The epsilon chain of ATP synthase from Mycobacteriales poses a problem of fit. The site lies mostly on β-strands, where aromatic and aliphatic side chains sit among polar and acidic ones, and a helical partner has to cover this mixed surface without leaving polar groups stranded away from water. The partner here was a 67-residue minibinder.

Target sequence: MSEFTVELISVEEKFWNGPAVEVLARTTVGEIGVLPGHIPVFGQLAEGFTVTIVDPEGERHVAAVDGGFISVTPTLVTILAEGAQWANDVDIAAQESVLAAEPEGTPAYLRAQARLSAKELAV

Starting binder: MEPAADILVELMRMGDLRLLVRAFRLVARVKGFTDEEAFRWLRRLVADPEVYRRLYRSSREALRRFP

Predicted structure:
């Protein structure tokens, strides 16, 4: 088995469902890189960071996530996000304005940080 | 969505009621459910009746403690 299924689900919609060969995410206790056959893991997603899904064709799908949970089994990774945005949809100038206006560490700051990080990683 | 139910069961087993209620509310919002609709949905998905009863009790306690 050289791939696994990923479901990324947010409040607005099922954000992504498909095969993957790798998932990179940041939990509250550190970064996790999931490859096929990874041992079971459950964690809370850190705010202000991203999720990267690498599909079997090698294409990277990068999203900002606004908190939530990640559950890993040998064949399925589920990411239940309180909010998510694909890097390609990010308005850089808008997020930079939020970073300049908001105190560091606030929810609004962290959401903008995640979006700018997603844009940077997707390039 | 079966994986969302597994997340709630795992949080129940961990005993972290703050995270359990946060996850419960997130699942309910994702599904467009009231709390009662979410519990009916979970009853259908959690195969072991004893696991469901523990999940129900823990989730009700969490909702009560962290409104």
């Amino acid at each position: 088995m050289s791939e696994f299924t990923v479901e990324l689900i947010s409040v607005e919609e099922k954000f992504w469902n498909g095969p993957a060969v790798e998932v990179l995410a940041r939990t509250t206790v550190g970064e996790i890189g999931v490859l096929p056959g990874h041992i079971p893991v459950f964690g809370q997603l850190a705010e202000g960071f991203t999720v990267t899904i690498v599909d079997p064709e090698g294409e990277r799908h990068v999203a900002a996530v606004d908190g939530g949970f990640i559950s890993v089994t040998p064949t399925l990774v589920t990411i239940l996000a309180e909010g998510a945005q694909w890097a390609n949809d990010v308005d850089i100038a808008a997020q930079e304005s939020v970073l300049a206006a908001e105190p560091e560490g606030t929810p609004a700051y962290l959401r903008a940080q995640a979006r700018l990080s997603a844009k940077e990683l997707a390039v | 969505m079966e994986p969302a139910a597994d997340i709630l069961v795992e949080l129940m087993r961990m005993g972290d009621l703050r995270l359990l209620v946060r996850a419960f509310r997130l699942v309910a919002r994702v599904k467009g459910f009231t709390d009662e609709e979410a519990f009916r949905w979970l009853r259908r998905l959690v195969a072991d009746p004893e696991v469901y009863r523990r999940l129900y009790r823990s989730s009700r306690e969490a909702l009560r403690r962290f409104p």

All structures and changes in binding were predicted by computation, not measured. Each variant was compared with the incumbent, the best design up to that point.

## Variant 1: Pro3→Phe

When Pro3→Phe was made in the binder, predicted binding stayed about the same. In helix 1, proline had rested on target Leu76 and Thr78; phenylalanine kept Thr78 and exchanged Leu76 for Ile9. Contacts elsewhere also came and went, perhaps cancelling out. The starting design remained the incumbent.

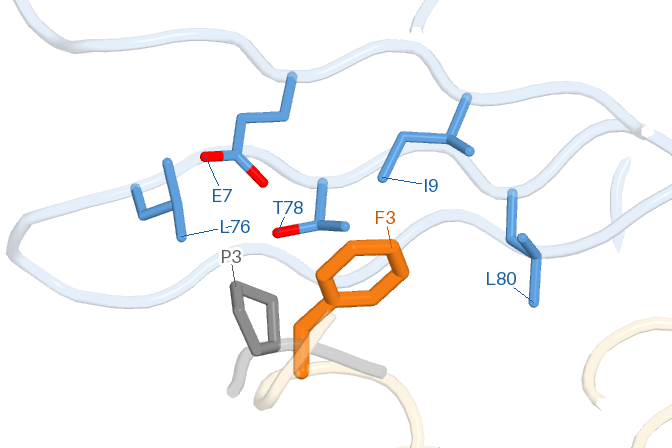
Pro3→Phe, with the old side chain gray, the new one orange, and target residues including Ile9, Leu76 and Thr78 blue. Each close-up shows one of several predicted models, with close polar atoms joined by dashes; a bond that most other predictions lack is treated as absent in the text.

## Variant 2: Val30→Ser

With Val30→Ser, predicted affinity decreased sharply relative to the incumbent. This helix 2 valine had lain against target Ile9 and Val11, and the variant could not be placed reliably. A small hydroxyl side chain was probably a poor partner for those hydrocarbon groups.

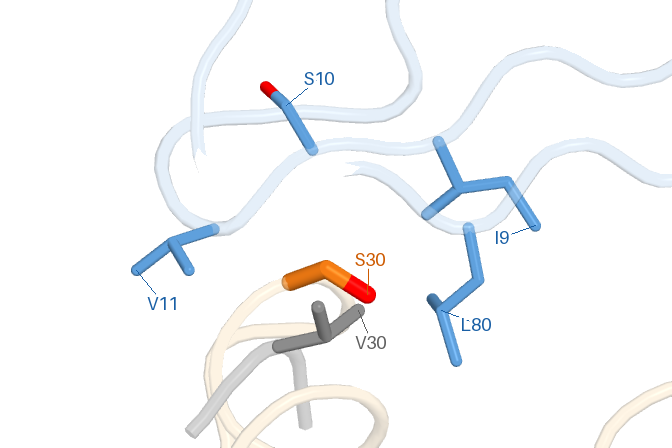
Val30→Ser, laid onto the incumbent's pose, beside target Ile9 and Val11.

## Variant 3: Leu26→Val

Leu26→Val seemed to hurt modelled binding. From helix 2, leucine had spanned target Phe69, Leu80, Ala81 and Glu82. Valine, one carbon shorter, may have lacked the reach, although its own placement was uncertain.

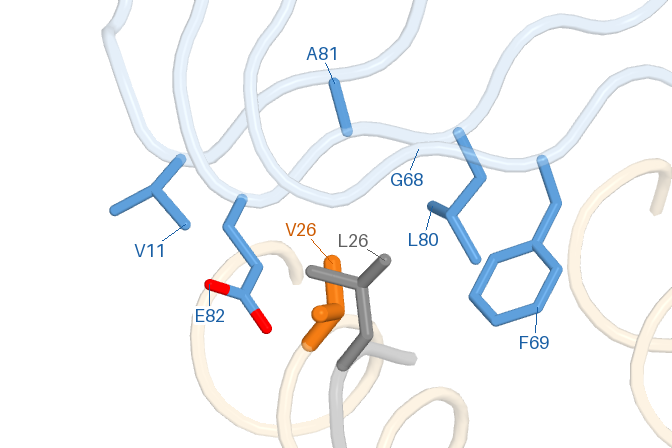
Leu26→Val among target Phe69, Leu80, Ala81 and Glu82.

## Variant 4: Met1→Trp

For predicted binding, Met1→Trp was harmful. Methionine, in the binder's opening loop, had touched target Ile9. No dependable complex emerged with tryptophan, whose rigid ring may have been harder to accommodate than a flexible chain.

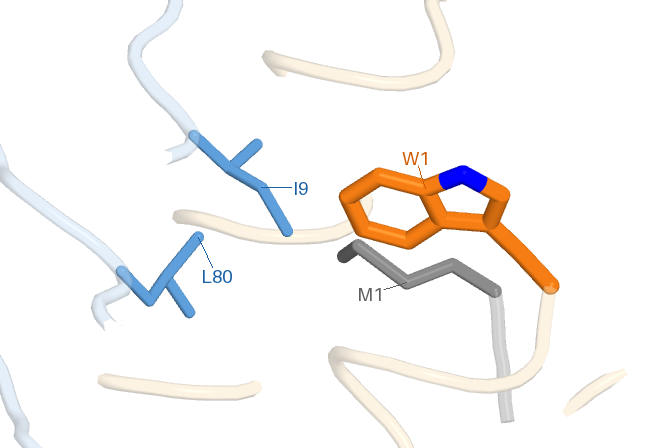
Met1→Trp near target Ile9 and Leu80.

## Variant 5: Ala4→Leu

Ala4→Leu was predicted to improve binding greatly. Alanine, in helix 1, had made no lasting contact, whereas leucine reached target Leu80. The longer side chain presumably buried nonpolar surface that a methyl group had left open. This variant became the incumbent.

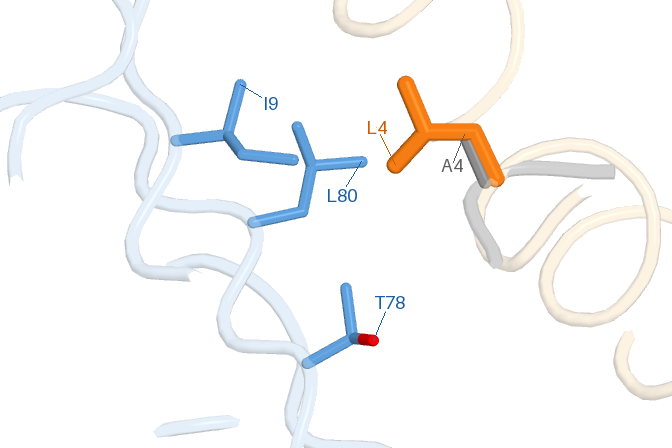
Ala4→Leu beside target Ile9, Thr78 and Leu80.

## Variant 6: Glu10→Asp and Leu19→Phe

Once Glu10→Asp and Leu19→Phe were introduced, the binder was computed to bind far more loosely. Glu10 in helix 1 had met target Phe42, while Leu19 in helix 2 had met target Gln44 and Phe69. The variant's position was unresolved. Lost reach at one site or crowding at the other could have been responsible, but the effects could not be separated.

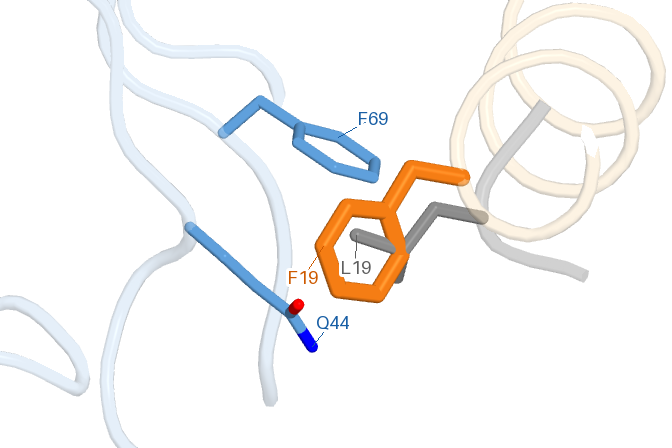
Leu19→Phe beside target Gln44 and Phe69.

## Variant 7: Glu2→Asp

When Glu2→Asp was made, predicted binding fell steeply. Neither acid held a steady contact with the target from this loop position, so the contacts did not explain the loss.

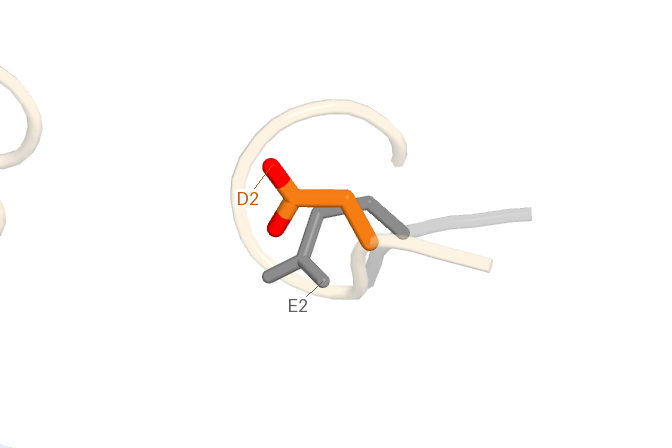
Glu2→Asp, with no target residue close enough to draw.

## Variant 8: Leu26→Asn

With Leu26→Asn, computed affinity dropped far below the incumbent's. Leucine had nestled against target Leu80, Ala81 and Glu82; asparagine gave no trustworthy arrangement. The two are similar in size, but an amide is costly to bury without hydrogen-bond partners, which may account for the loss.

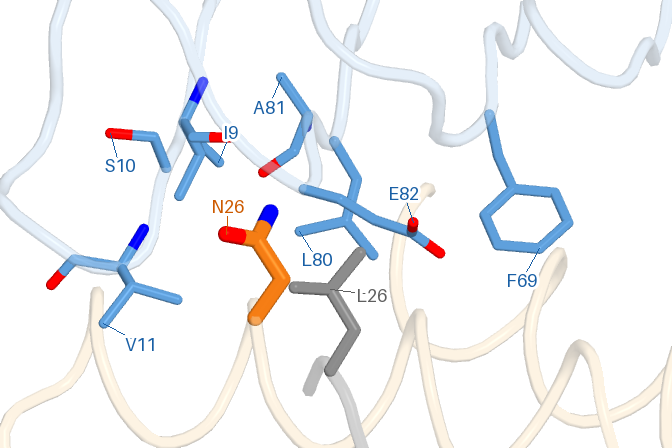
Leu26→Asn, laid onto the incumbent's pose, near target Leu80, Ala81 and Glu82.

## Variant 9: Met14→Ala

Met14→Ala appeared to hurt predicted binding badly. The helix 1 methionine had leaned on target Phe42, and without it the binder could not be positioned with confidence. Methionine's polarizable thioether suits an aromatic ring, which alanine was probably too short to cover.

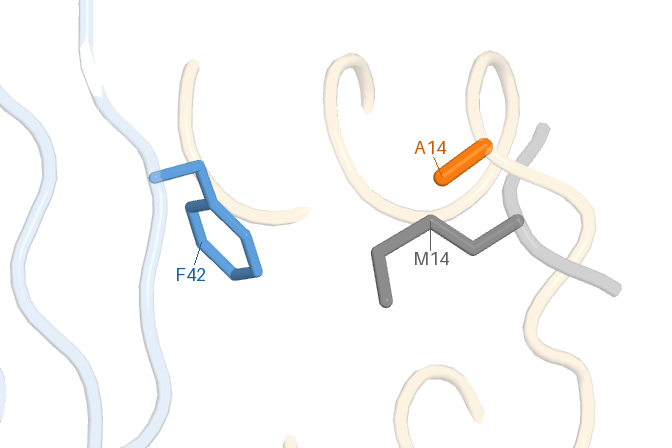
Met14→Ala opposite target Phe42.

## Variant 10: Met14→Arg

For modelled binding, Met14→Arg was very harmful. No reliable arrangement replaced methionine's contact with target Phe42. Since arginine is long and flexible but charged, this result and that for alanine suggested a need for both reach and nonpolar character.

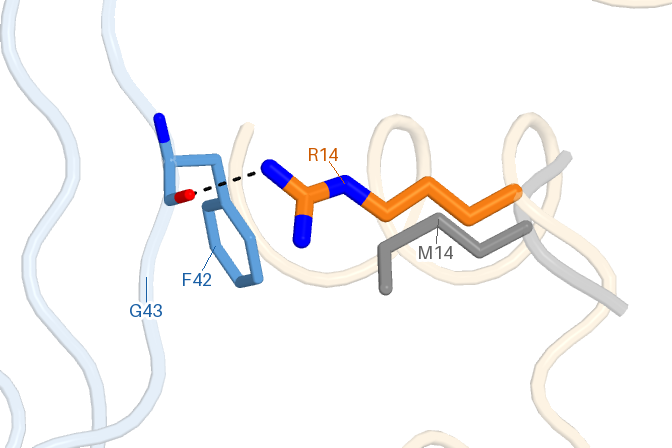
Met14→Arg near target Phe42 and Gly43.

## Variant 11: Leu26→Ile

Leu26→Ile was predicted to weaken binding greatly. Isoleucine kept target Leu80 and Glu82 but lost Ala81. Binder Ile7 also parted from target Phe69 and Ser71, and binder Arg22 stopped packing against target Glu82, although binder Arg25 gained a salt bridge to that acid. Because leucine and isoleucine are isomers, shape was the likely cause: isoleucine, like valine, branches next to the backbone.

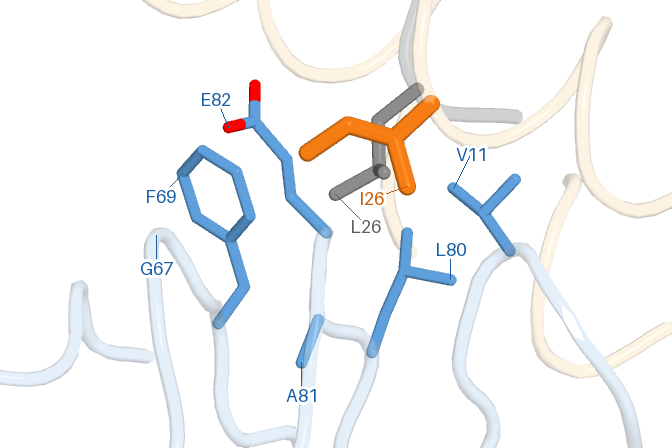
Leu26→Ile among target Phe69, Leu80, Ala81 and Glu82.

## Variant 12: Ile7→Phe

Once Ile7→Phe was introduced, the modelled binder held the target far more loosely. From helix 1, isoleucine had fitted among target Phe42, Phe69, Ser71 and Leu80. The variant found no convincing placement, perhaps because the ring was too bulky for that space.

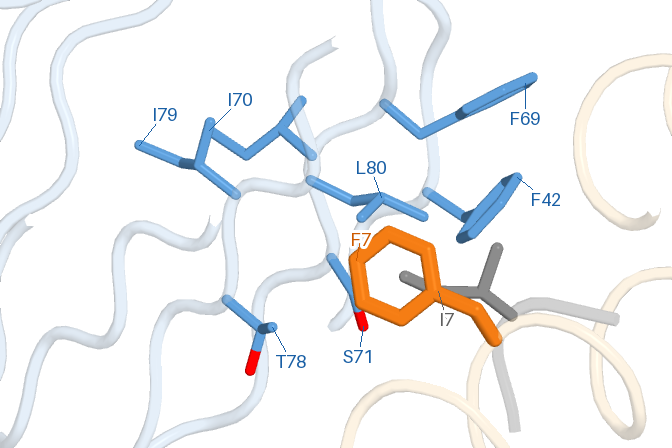
Ile7→Phe among target Phe42, Phe69, Ser71 and Leu80.

## Variant 13: Arg29→Lys

When Arg29→Lys was made, predicted binding held roughly steady. Both side chains reached target Val11 from helix 2, plausibly through their aliphatic stems, although binder Val30 lost its own contact with that residue. Arginine was retained.

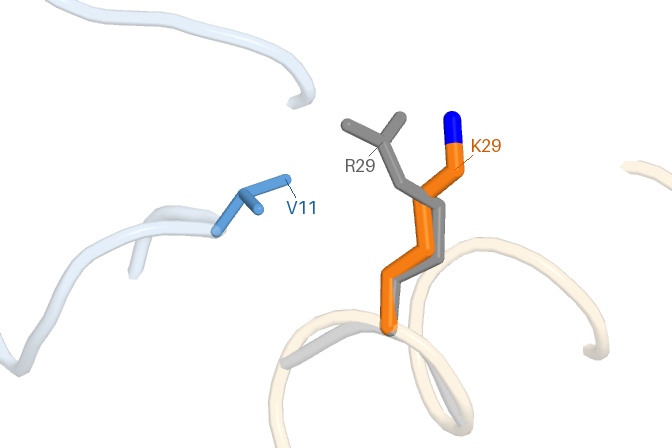
Arg29→Lys beside target Val11.

## Variant 14: Val30→Ser

With Val30→Ser, now in the binder carrying Leu4, predicted affinity decreased sharply. Valine's contacts with target Ile9 and Val11 again gave way to an uncertain placement. The added leucine apparently could not compensate for lost nonpolar packing here.

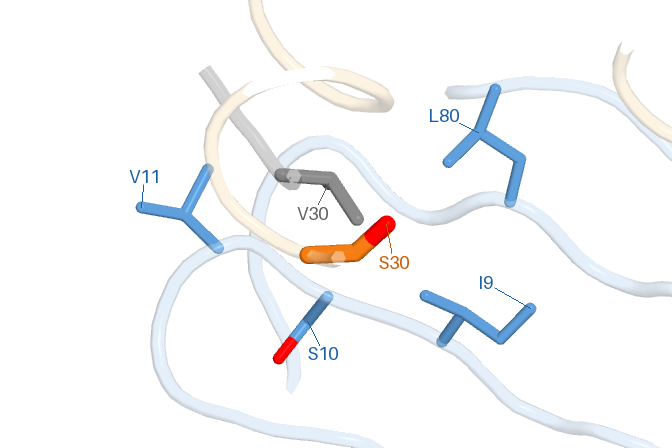
Val30→Ser, laid onto the incumbent's pose, near target Ile9, Ser10, Val11 and Leu80.

## Variant 15: Arg22→Gly

Arg22→Gly seemed to hurt computed binding. The helix 2 arginine had formed salt bridges with target Glu47 and Glu82, whereas glycine made no stable contact. Binder Arg29 took up a bridge to target Glu82, and binder Ile7 lost target Phe69. Removing a long cationic side chain beside these acids probably contributed, as might glycine's weak preference for helices.

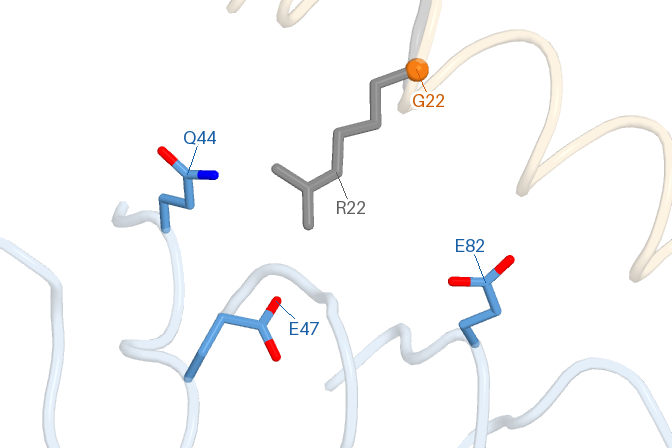
Arg22→Gly near target Gln44, Glu47 and Glu82.

## Variant 16: Glu10→Val and Arg22→Lys

For predicted binding, Glu10→Val with Arg22→Lys was largely inconsequential. Valine kept the contact with target Phe42. Lysine gave up arginine's salt bridges and lay against target Phe69, which binder Ile7 no longer touched. The bridges thus seemed dispensable in this combination, though one substitution may have offset the other. Neither was kept.

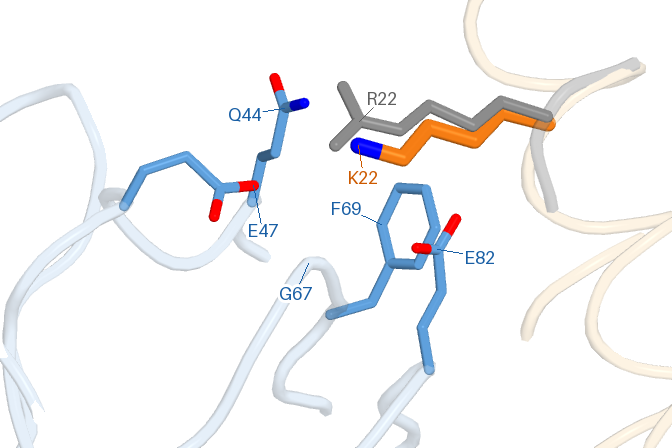
Arg22→Lys near target Glu47, Phe69 and Glu82.

## Variant 17: Glu10→Thr

Glu10→Thr was predicted to improve binding. Threonine met target Phe42 as glutamate had, and a compact, uncharged group may have suited the ring better than a carboxylate. The gain came despite lost packing between binder Ile7 and target Phe69, and between binder Arg22 and target Glu82. This variant became the incumbent.

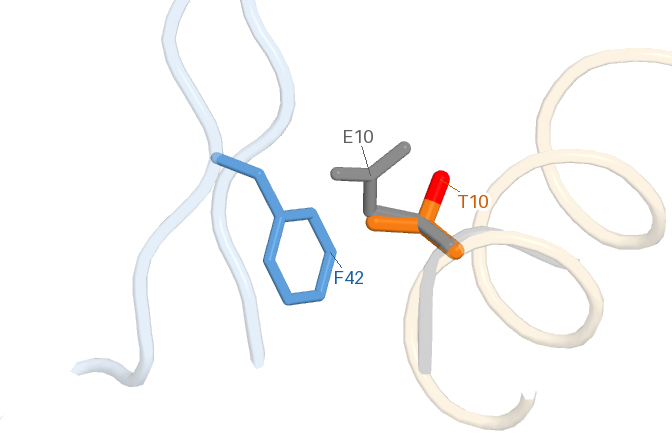
Glu10→Thr beside target Phe42.

## Variant 18: Ala23→Gly and Leu45→Glu

Once Ala23→Gly and Leu45→Glu were introduced, the binder was computed to bind more tightly. In helix 2, alanine had pressed on target Phe69, which glycine only grazed. Position 45, in helix 3, made no steady target contact before or after. Binder Val30 gained target Leu80, suggesting that helix 2 had settled differently, but neither substitution could be credited alone. Both were kept.

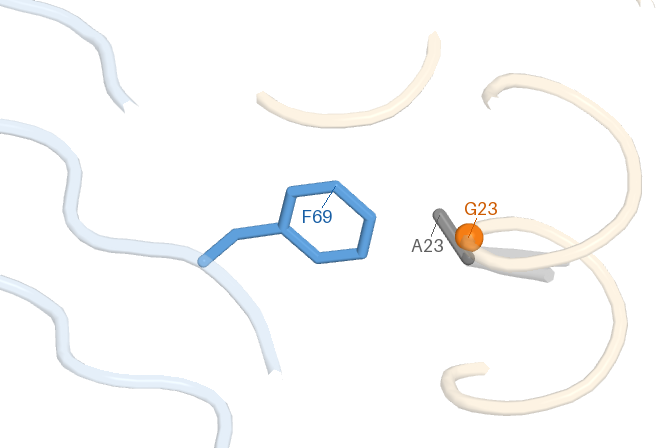
Ala23→Gly beside target Phe69.

## The final design

The best design combined Ala4→Leu, Glu10→Thr, Ala23→Gly and Leu45→Glu. Its interface was confidently modelled, and its predicted binding was far better than the starting binder's.

Final binder: MEPLADILVTLMRMGDLRLLVRGFRLVARVKGFTDEEAFRWLRREVADPEVYRRLYRSSREALRRFP

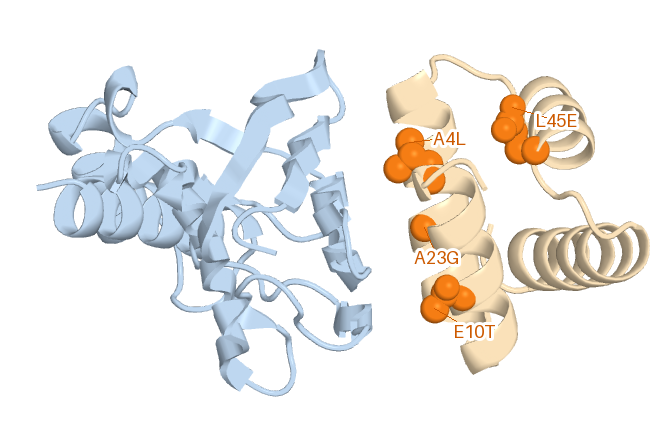
The final complex, with the target pale blue, the binder pale orange, and side chains that differ from the start as orange spheres.

The predictions favored a largely nonpolar face on helices 1 and 2. On helix 1, this meant Leu4 reaching target Ile9 and Leu80, Ile7 fitting among target Phe42, Ser71 and Leu80, and uncharged Thr10 and long, nonpolar Met14 covering target Phe42. On helix 2, it meant leucine's particular shape at position 26, against target Phe69 and Leu80 through Glu82, and nonpolar Val30 against target Ile9 and Val11. Binder Leu11 and Leu19 also covered target Phe69, but neither was varied alone. Arginine at binder position 22 complemented target Glu47 and Glu82, while arginine or lysine served at 29.

In the binder, the predictions disfavored large rings at positions 1 and 7, truncation or positive charge at 14, glycine at 22, β-branched or polar residues at 26, serine at 30 and, for no evident reason, aspartate at 2. Added hydrophobic bulk appeared to help only where its length and shape suited the target.